# Editing an antibody Fv against DNA-damage-inducible protein I

The target is DNA-damage-inducible protein I from Enterobacterales: MRVEILFSKQSKVSDSLFPILEHELRKKIIPDYPDMQFRIGFSSMNSIQVTGVKDETKHDHIMELIQNVWEDDAWLQTDEEGS

The starting Fv has these heavy (HC) and light (LC) chains: VH: QITLKESGPTLVKPTQTLTLTCTFSGFSIRNILIWVSWIRQPPGKALEWLASIHHPGITDNNPSLKSRLTVTKDTSKNQVVLTMTNMDPVDTATYYCARVRMNDGGVDGIDIWGQGTLVTVSS VL: DIQMTQSPSSLSTSVGDRVTITCRASQDISNYLAWYQQKPGKAPKLLIYAASSLQSGVASRFSGSGSGTDFTFTISSLQPEDVATYFCQQSDDFPMTFGQGTKLEIK

Here is the predicted structure of the unmutated complex.
């Protein structure tokens, strides 16, 4: 099973965000889904996909966990602001 | 109830910078499946996507207009701002802000539109 | 950029008639296609997303089908309030692009 978050190549996102985002996703998802694989990167279009999960209830739960990370600004309050 | 409303000047002169504000309510721009986009329609012509912004402030700009466009947000005011430099009469159009909805795998569509504001670029 | 070719450019039919509008993408866009209605002086309204899914609150006489490059939009029985311009839009690749539209009129 895999969580894939891709940003478009037209996006003005810093790739320094990607390891931070992956870290927060792992904190939320690995406790319930220890075999989860993650891919965060660039593509032609923005996409968020959960693949390799046939159970619709598990799929929805994983999407909810991703949403919680996205809405929680704590991972954006990094040491750059604190200096 | 979900609302988006465009505000800003309706007349600008060639070479001036256009600044438009979208004020929204009833949804969170922190939602991973939601973007705010700017889209324009020249009179009698097709719609053209300009730019999008979503949390945490990630933006996508139409490559054909790349250096002319800046999109920013002010979460405390529930506003998204479009700045477009070096305006020309060909940029005369109705400008919309709109909500883009994603699903698992891609963009579904533009499900909520503002009423639009006509911007005329003329001497 | 993905070009969206829409046909016909205008259409005049009678109330109760079946209306069919087509849209062709310049490359495979899977099912990432939406249809919009735009009445004069108004913003577009989303009718169909993911090629065939009906947007909430949209009348069931509207439908969509197709995948890949060829897409069809149908009004099963034309009503007077359906006078509008209809657009397709792809969301498979940035920039998102729109068809030129089909102006629908009643005879």

Numbering is sequential along each chain, and residues without HC or LC belong to the target.

The site spans a helical face around Gln67 and Trp70, strands carrying Phe7 and Ile48, and loops including Ser44 through Asn46. The first two HC binding loops cover the helical face, the third meets the Ile48 strand, and the LC touches the target's loops. All structures and outcomes here are computed predictions, untested by experiment.

## HC Val107 to Phe

Does HC Val107 to Phe bind more tightly or more loosely than the template, our best design so far? More loosely, by prediction. HC Val107 has no steady target contact, and the ring cannot be placed reliably, so the contacts leave the loss unexplained.

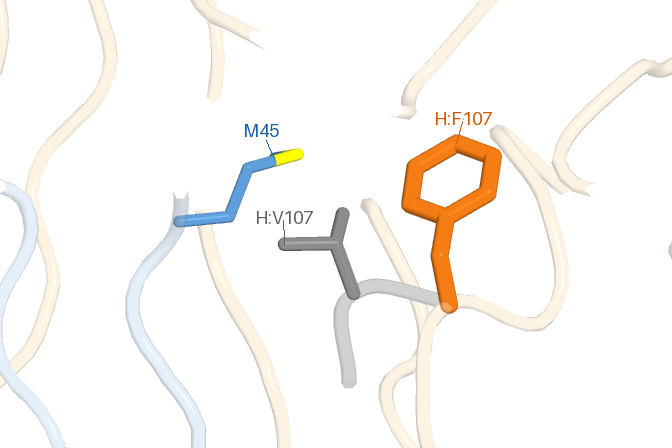
HC Val107 to Phe, with the old side chain gray, the new one orange and target Met45 blue. These views use one predicted model apiece and draw its polar contacts as dashes; some don't hold up in repeat predictions, and the text doesn't count them.

## HC Asp104 to Ser

What does HC Asp104 to Ser do to target engagement? Weaker engagement is predicted. The aspartate rests against Gln49 and hydrogen bonds to His59 and the Val50 backbone. Serine's position is uncertain, but it may be too short to bridge these partners.

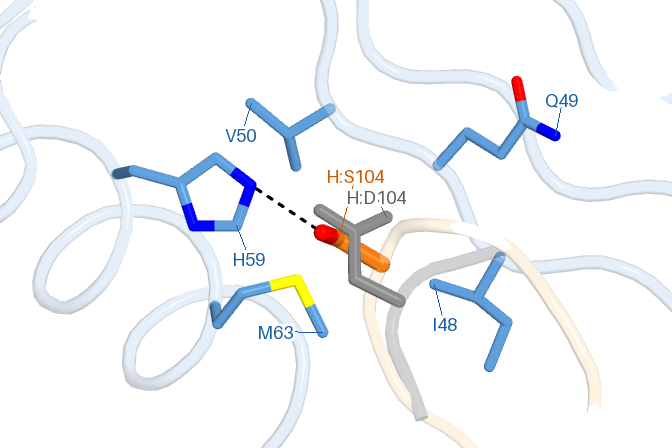
HC Asp104 to Ser, beside target Gln49, Val50 and His59.

## LC Asp93 to Ser

What is your call on LC Asp93 to Ser: keep, cut or indifferent? Keep; predicted binding improves greatly, and this becomes the template.

The aspartate only leans on Ser44, whereas serine hydrogen bonds to it. LC Phe94 gains a backbone bond with Ser44, while HC Val107 and LC Met96 settle against Met45. Removing a charged group that is costly to bury may let these loops close together.

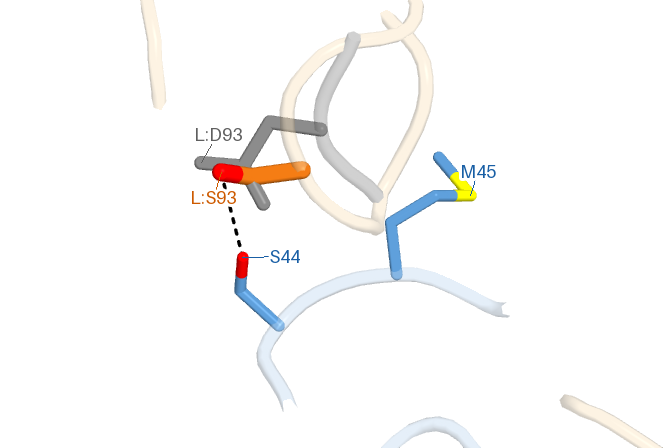
LC Asp93 to Ser, beside target Ser44 and Met45.

## HC Gly105 to Tyr

Is HC Gly105 to Tyr predicted to bind more strongly? No, far more weakly. Glycine pairs its backbone with that of Ile48. Tyrosine loses this bond and merely grazes Gln49, and HC Asp104 loses its bond to Val50. The close approach to the strand probably leaves no room for a ring.

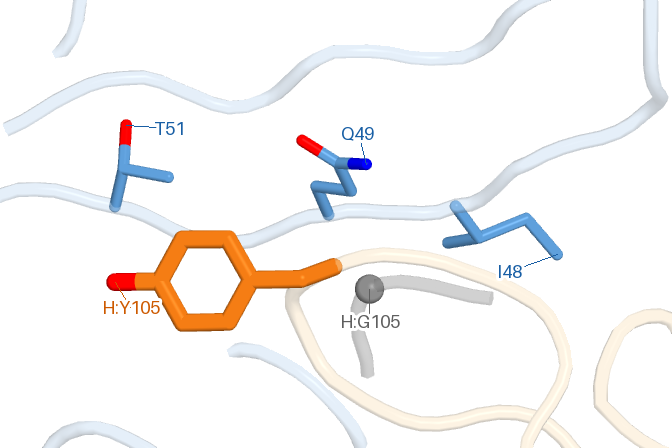
HC Gly105 to Tyr, beside target Ile48, Gln49 and Thr51.

## HC Val107 to Tyr and LC Phe94 to Trp

Is it fair to say that HC Val107 to Tyr with LC Phe94 to Trp outperforms the template? No; the pair is predicted to underperform by a wide margin.

Both original residues contact Met45, and LC Phe94 also meets Ser8 and the Ser44 backbone. Neither replacement has a well-defined position. Crowding is plausible, though this step cannot separate the edits.

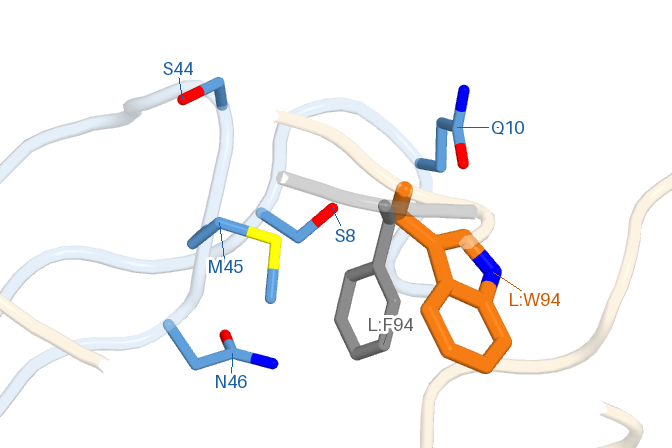
LC Phe94 to Trp, beside target Ser8, Ser44 and Met45.

## HC His54 to Trp

Is HC His54 to Trp the better binder here? Yes, it is predicted better, and the edit joins the template. Histidine contacts only Trp70, while tryptophan also reaches Phe7 and Asn46. The larger ring probably fills the aromatic space between helix and strand, outweighing the contacts HC Pro56 loses with Trp75 and Leu76.

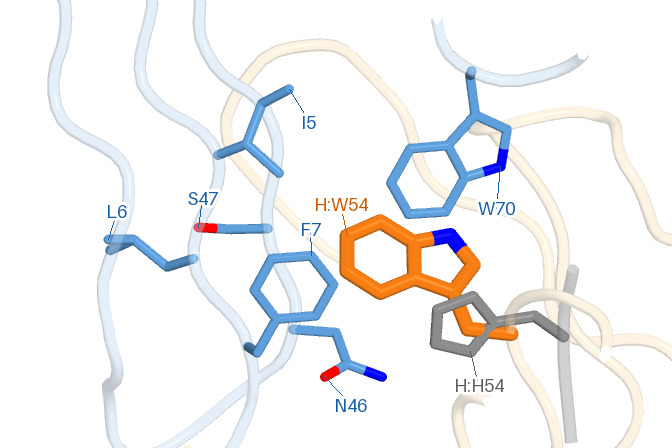
HC His54 to Trp, among target Phe7, Asn46 and Trp70.

## HC Arg30 to Tyr and HC His55 to Phe

Do HC Arg30 to Tyr and HC His55 to Phe together tighten or loosen binding? Neither; predicted binding is similar, and the template stays.

Tyrosine still meets Gln67 and Glu71 but lacks arginine's salt bridge to Asp73. Phenylalanine gives up histidine's packing against Trp70, Trp75 and Leu76. HC Pro56 takes over those contacts, which may compensate.

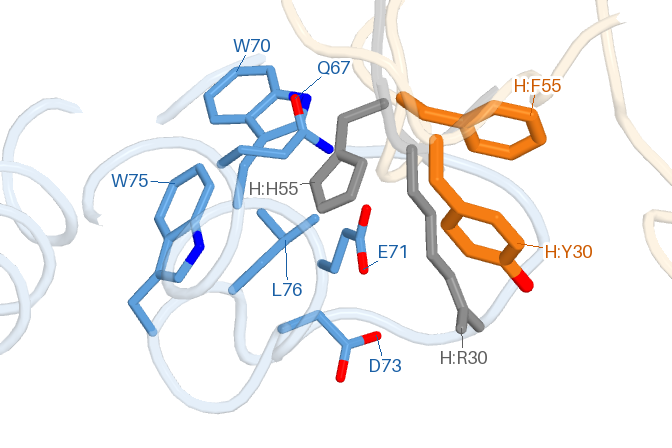
HC Arg30 to Tyr and HC His55 to Phe, near target Trp70, Glu71 and Asp73.

## HC Asp104 to Glu

What consequence do you expect from HC Asp104 to Glu? Probably no change in modelled engagement. The longer acid keeps the hydrogen bonds to Val50 and His59, suggesting that the site tolerates extra length without rewarding it.

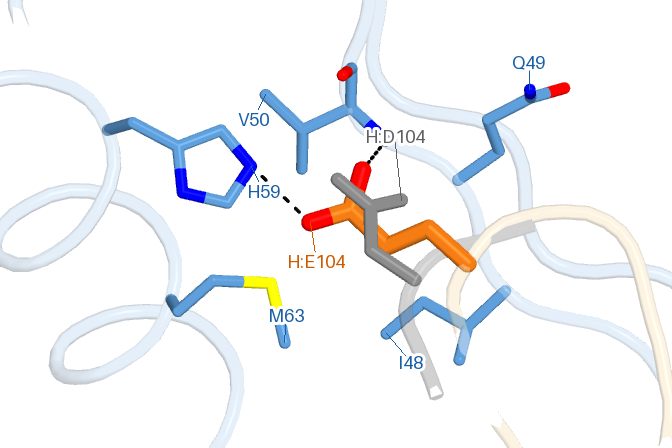
HC Asp104 to Glu, beside target Gln49, Val50 and His59.

## HC Asn31 to His

Is HC Asn31 to His a keep, a cut or indifferent? Indifferent; predicted binding is flat, so asparagine stays. It only brushes Gln67 and Trp70, while histidine sits against Gln67. A lost backbone bond between HC Thr59 and Lys12 may offset that contact.

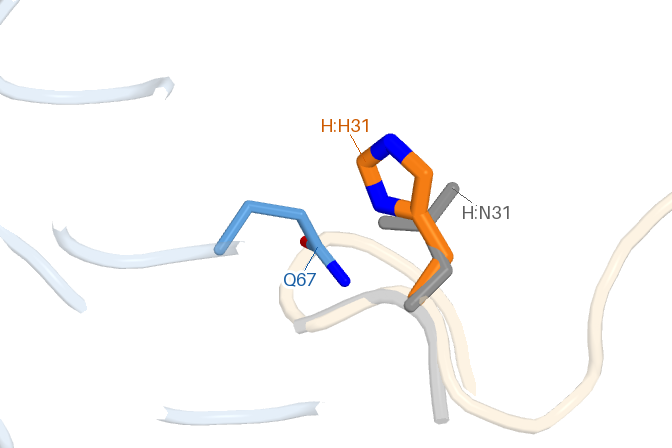
HC Asn31 to His, beside target Gln67.

## HC Asp60 to Asn

Is HC Asp60 to Asn predicted to bind more strongly? No, it appears comparable. Aspartate hydrogen bonds to Ser8, Asn46 and the Ser11 backbone. Asparagine keeps the Ser8 bond and still lies against Ser11, so the charge seems dispensable.

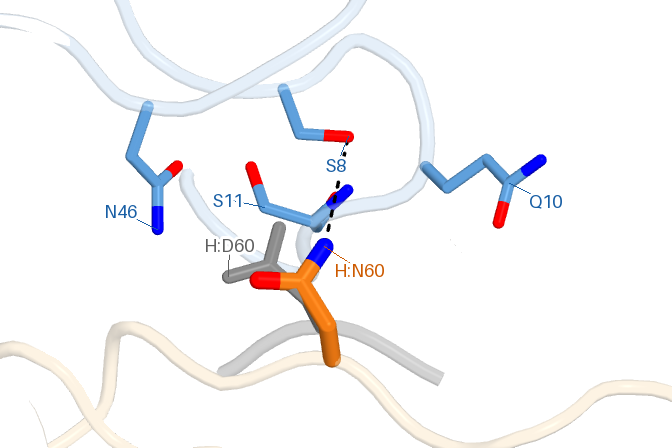
HC Asp60 to Asn, beside target Ser8, Ser11 and Asn46.

## HC Ile58 to Leu and HC Asp104 to Asn

Does HC Ile58 to Leu with HC Asp104 to Asn outperform the template? No; computed performance is on par.

Leucine holds Phe7 and Val13 while trading Trp75 and Leu76 for Trp70, exchanging one hydrophobic surface for another. Asparagine loses His59 but retains Gln49 and the Val50 bond.

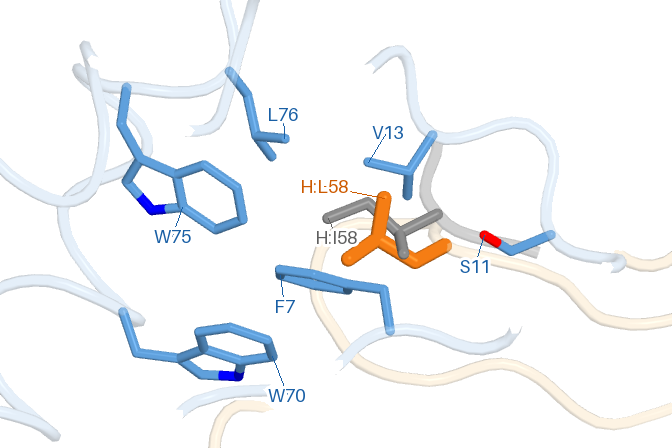
HC Ile58 to Leu, among target Phe7, Val13 and Trp70.

## HC His55 to Phe

Does HC His55 to Phe alone make the better binder? No, it is predicted comparable. The ring stays on Trp70 but shifts from Trp75 and Leu76 toward Glu71 and Asp73, and HC Arg30 loses its salt bridge. HC Pro56 again covers the vacated surface, perhaps evening the exchange.

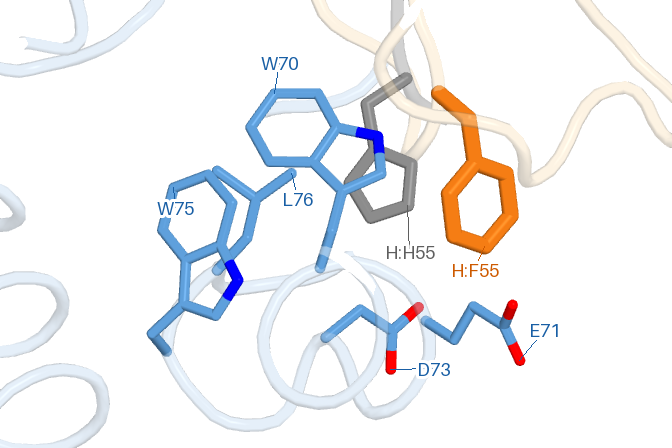
HC His55 to Phe, near target Trp70, Trp75 and Leu76.

## HC Trp35 to Gln and LC Ser91 to Leu

Would you say HC Trp35 to Gln with LC Ser91 to Leu binds more tightly or more loosely? More tightly, the prediction says, and both edits enter the template.

Tryptophan lies against Met45 and Asn46. Glutamine gives up Met45 but hydrogen bonds to Asn46, a natural partner for an amide, and HC Trp54 extends its contacts to Ile5 and Ser47. LC residue 91 only skims Met45 before and after. The contacts point toward glutamine, but neither edit is tested alone.

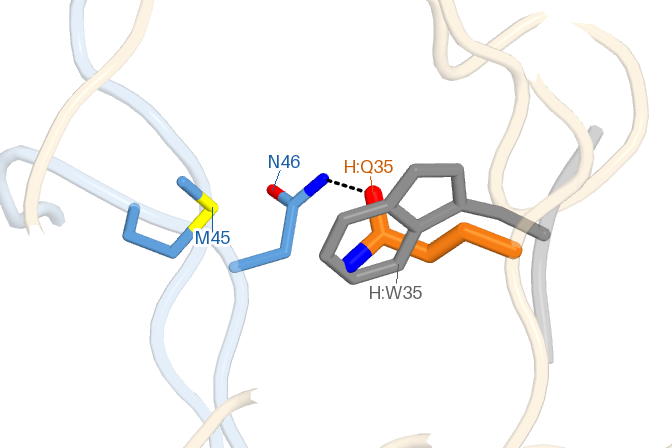
HC Trp35 to Gln, beside target Met45 and Asn46.

## HC Asp104 to Asn

How does HC Asp104 to Asn alone affect engagement? No real change is predicted. The His59 bond disappears, while the Gln49 contact and Val50 bond remain. Aspartate, glutamate and asparagine all reach that backbone, which suggests that reach matters more than charge.

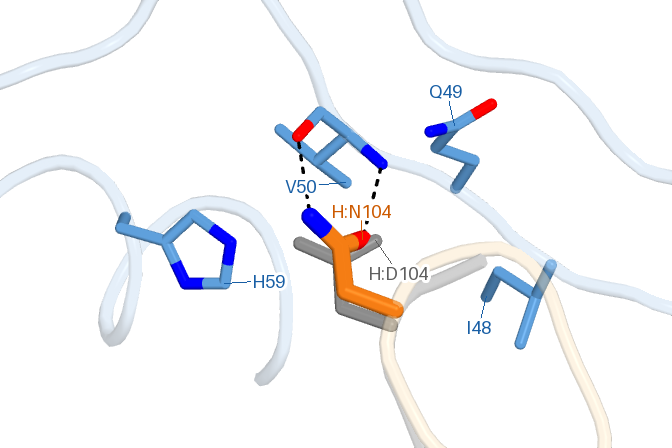
HC Asp104 to Asn, beside target Gln49, Val50 and His59.

## HC Asp60 to Asn, alongside HC Gln35

On this template, is HC Asp60 to Asn a keep, a cut or indifferent? Indifferent; computed binding is flat. Asparagine again keeps the Ser8 bond and drops those to Asn46 and Ser11. LC Ser93 and LC Phe94 also lose their bonds to Ser44 at no evident cost.

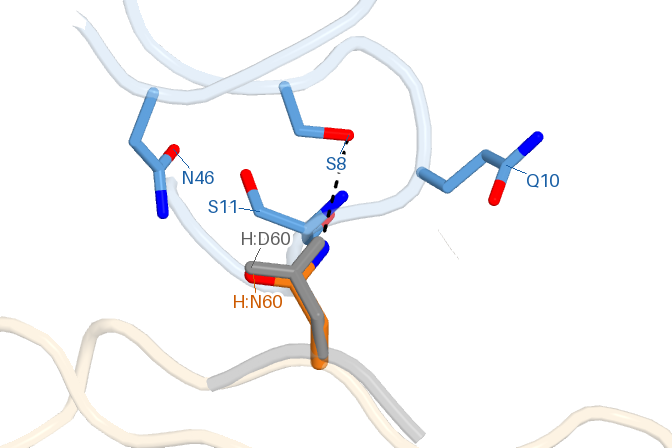
HC Asp60 to Asn, near target Ser8, Gln10, Ser11 and Asn46.

## HC Arg30 to Asn and LC Ser93 to Gly

Is HC Arg30 to Asn with LC Ser93 to Gly predicted to bind more strongly? No, it appears comparable. Asparagine preserves arginine's contacts with Gln67 and Glu71. Glycine loses the Ser44 hydrogen bond and scarcely meets the target, hinting that serine's earlier benefit comes mostly from removing aspartate.

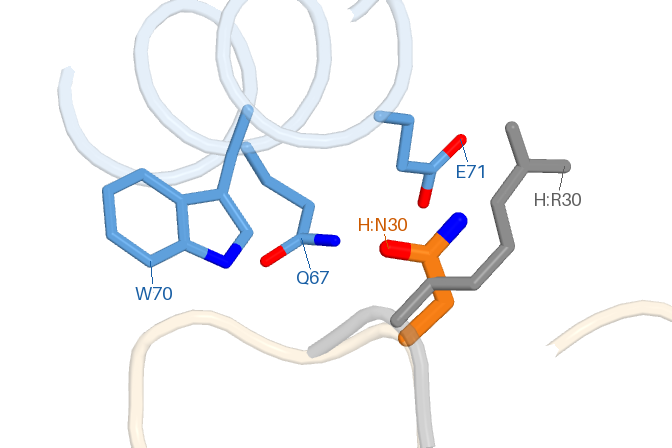
HC Arg30 to Asn, beside target Gln67, Trp70 and Glu71.

## What this target wants

The best design carries LC Asp93 to Ser, HC His54 to Trp, HC Trp35 to Gln and LC Ser91 to Leu, and is predicted to bind far better than the start.

Its sequence is: VH: QITLKESGPTLVKPTQTLTLTCTFSGFSIRNILIQVSWIRQPPGKALEWLASIWHPGITDNNPSLKSRLTVTKDTSKNQVVLTMTNMDPVDTATYYCARVRMNDGGVDGIDIWGQGTLVTVSS VL: DIQMTQSPSSLSTSVGDRVTITCRASQDISNYLAWYQQKPGKAPKLLIYAASSLQSGVASRFSGSGSGTDFTFTISSLQPEDVATYFCQQLDSFPMTFGQGTKLEIK

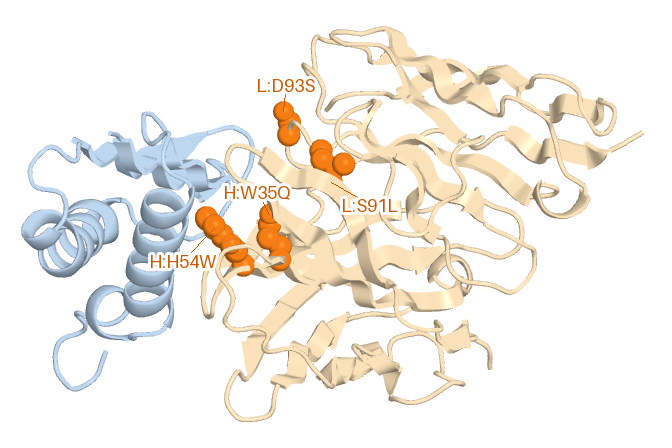
The final complex, with the target pale blue, the binder pale orange and side chains that differ from the start as orange spheres.

The predictions favor a large aromatic at HC 54 between Phe7 and Trp70, with hydrophobic support from HC Ile32 and from isoleucine or leucine at HC 58. Along the Ile48 strand, they favor glycine at HC 105 and a polar side chain at HC 104 long enough to reach the Val50 backbone. Around Ser44 through Asn46, they favor a small, uncharged residue at LC 93 and the pairing of HC Gln35 with LC Leu91.

Charge appears optional at HC 30, HC 60 and HC 104. The predictions argue against aspartate at LC 93, serine at HC 104 and bulky rings at HC 105 or HC 107, and give no reason to enlarge LC Phe94.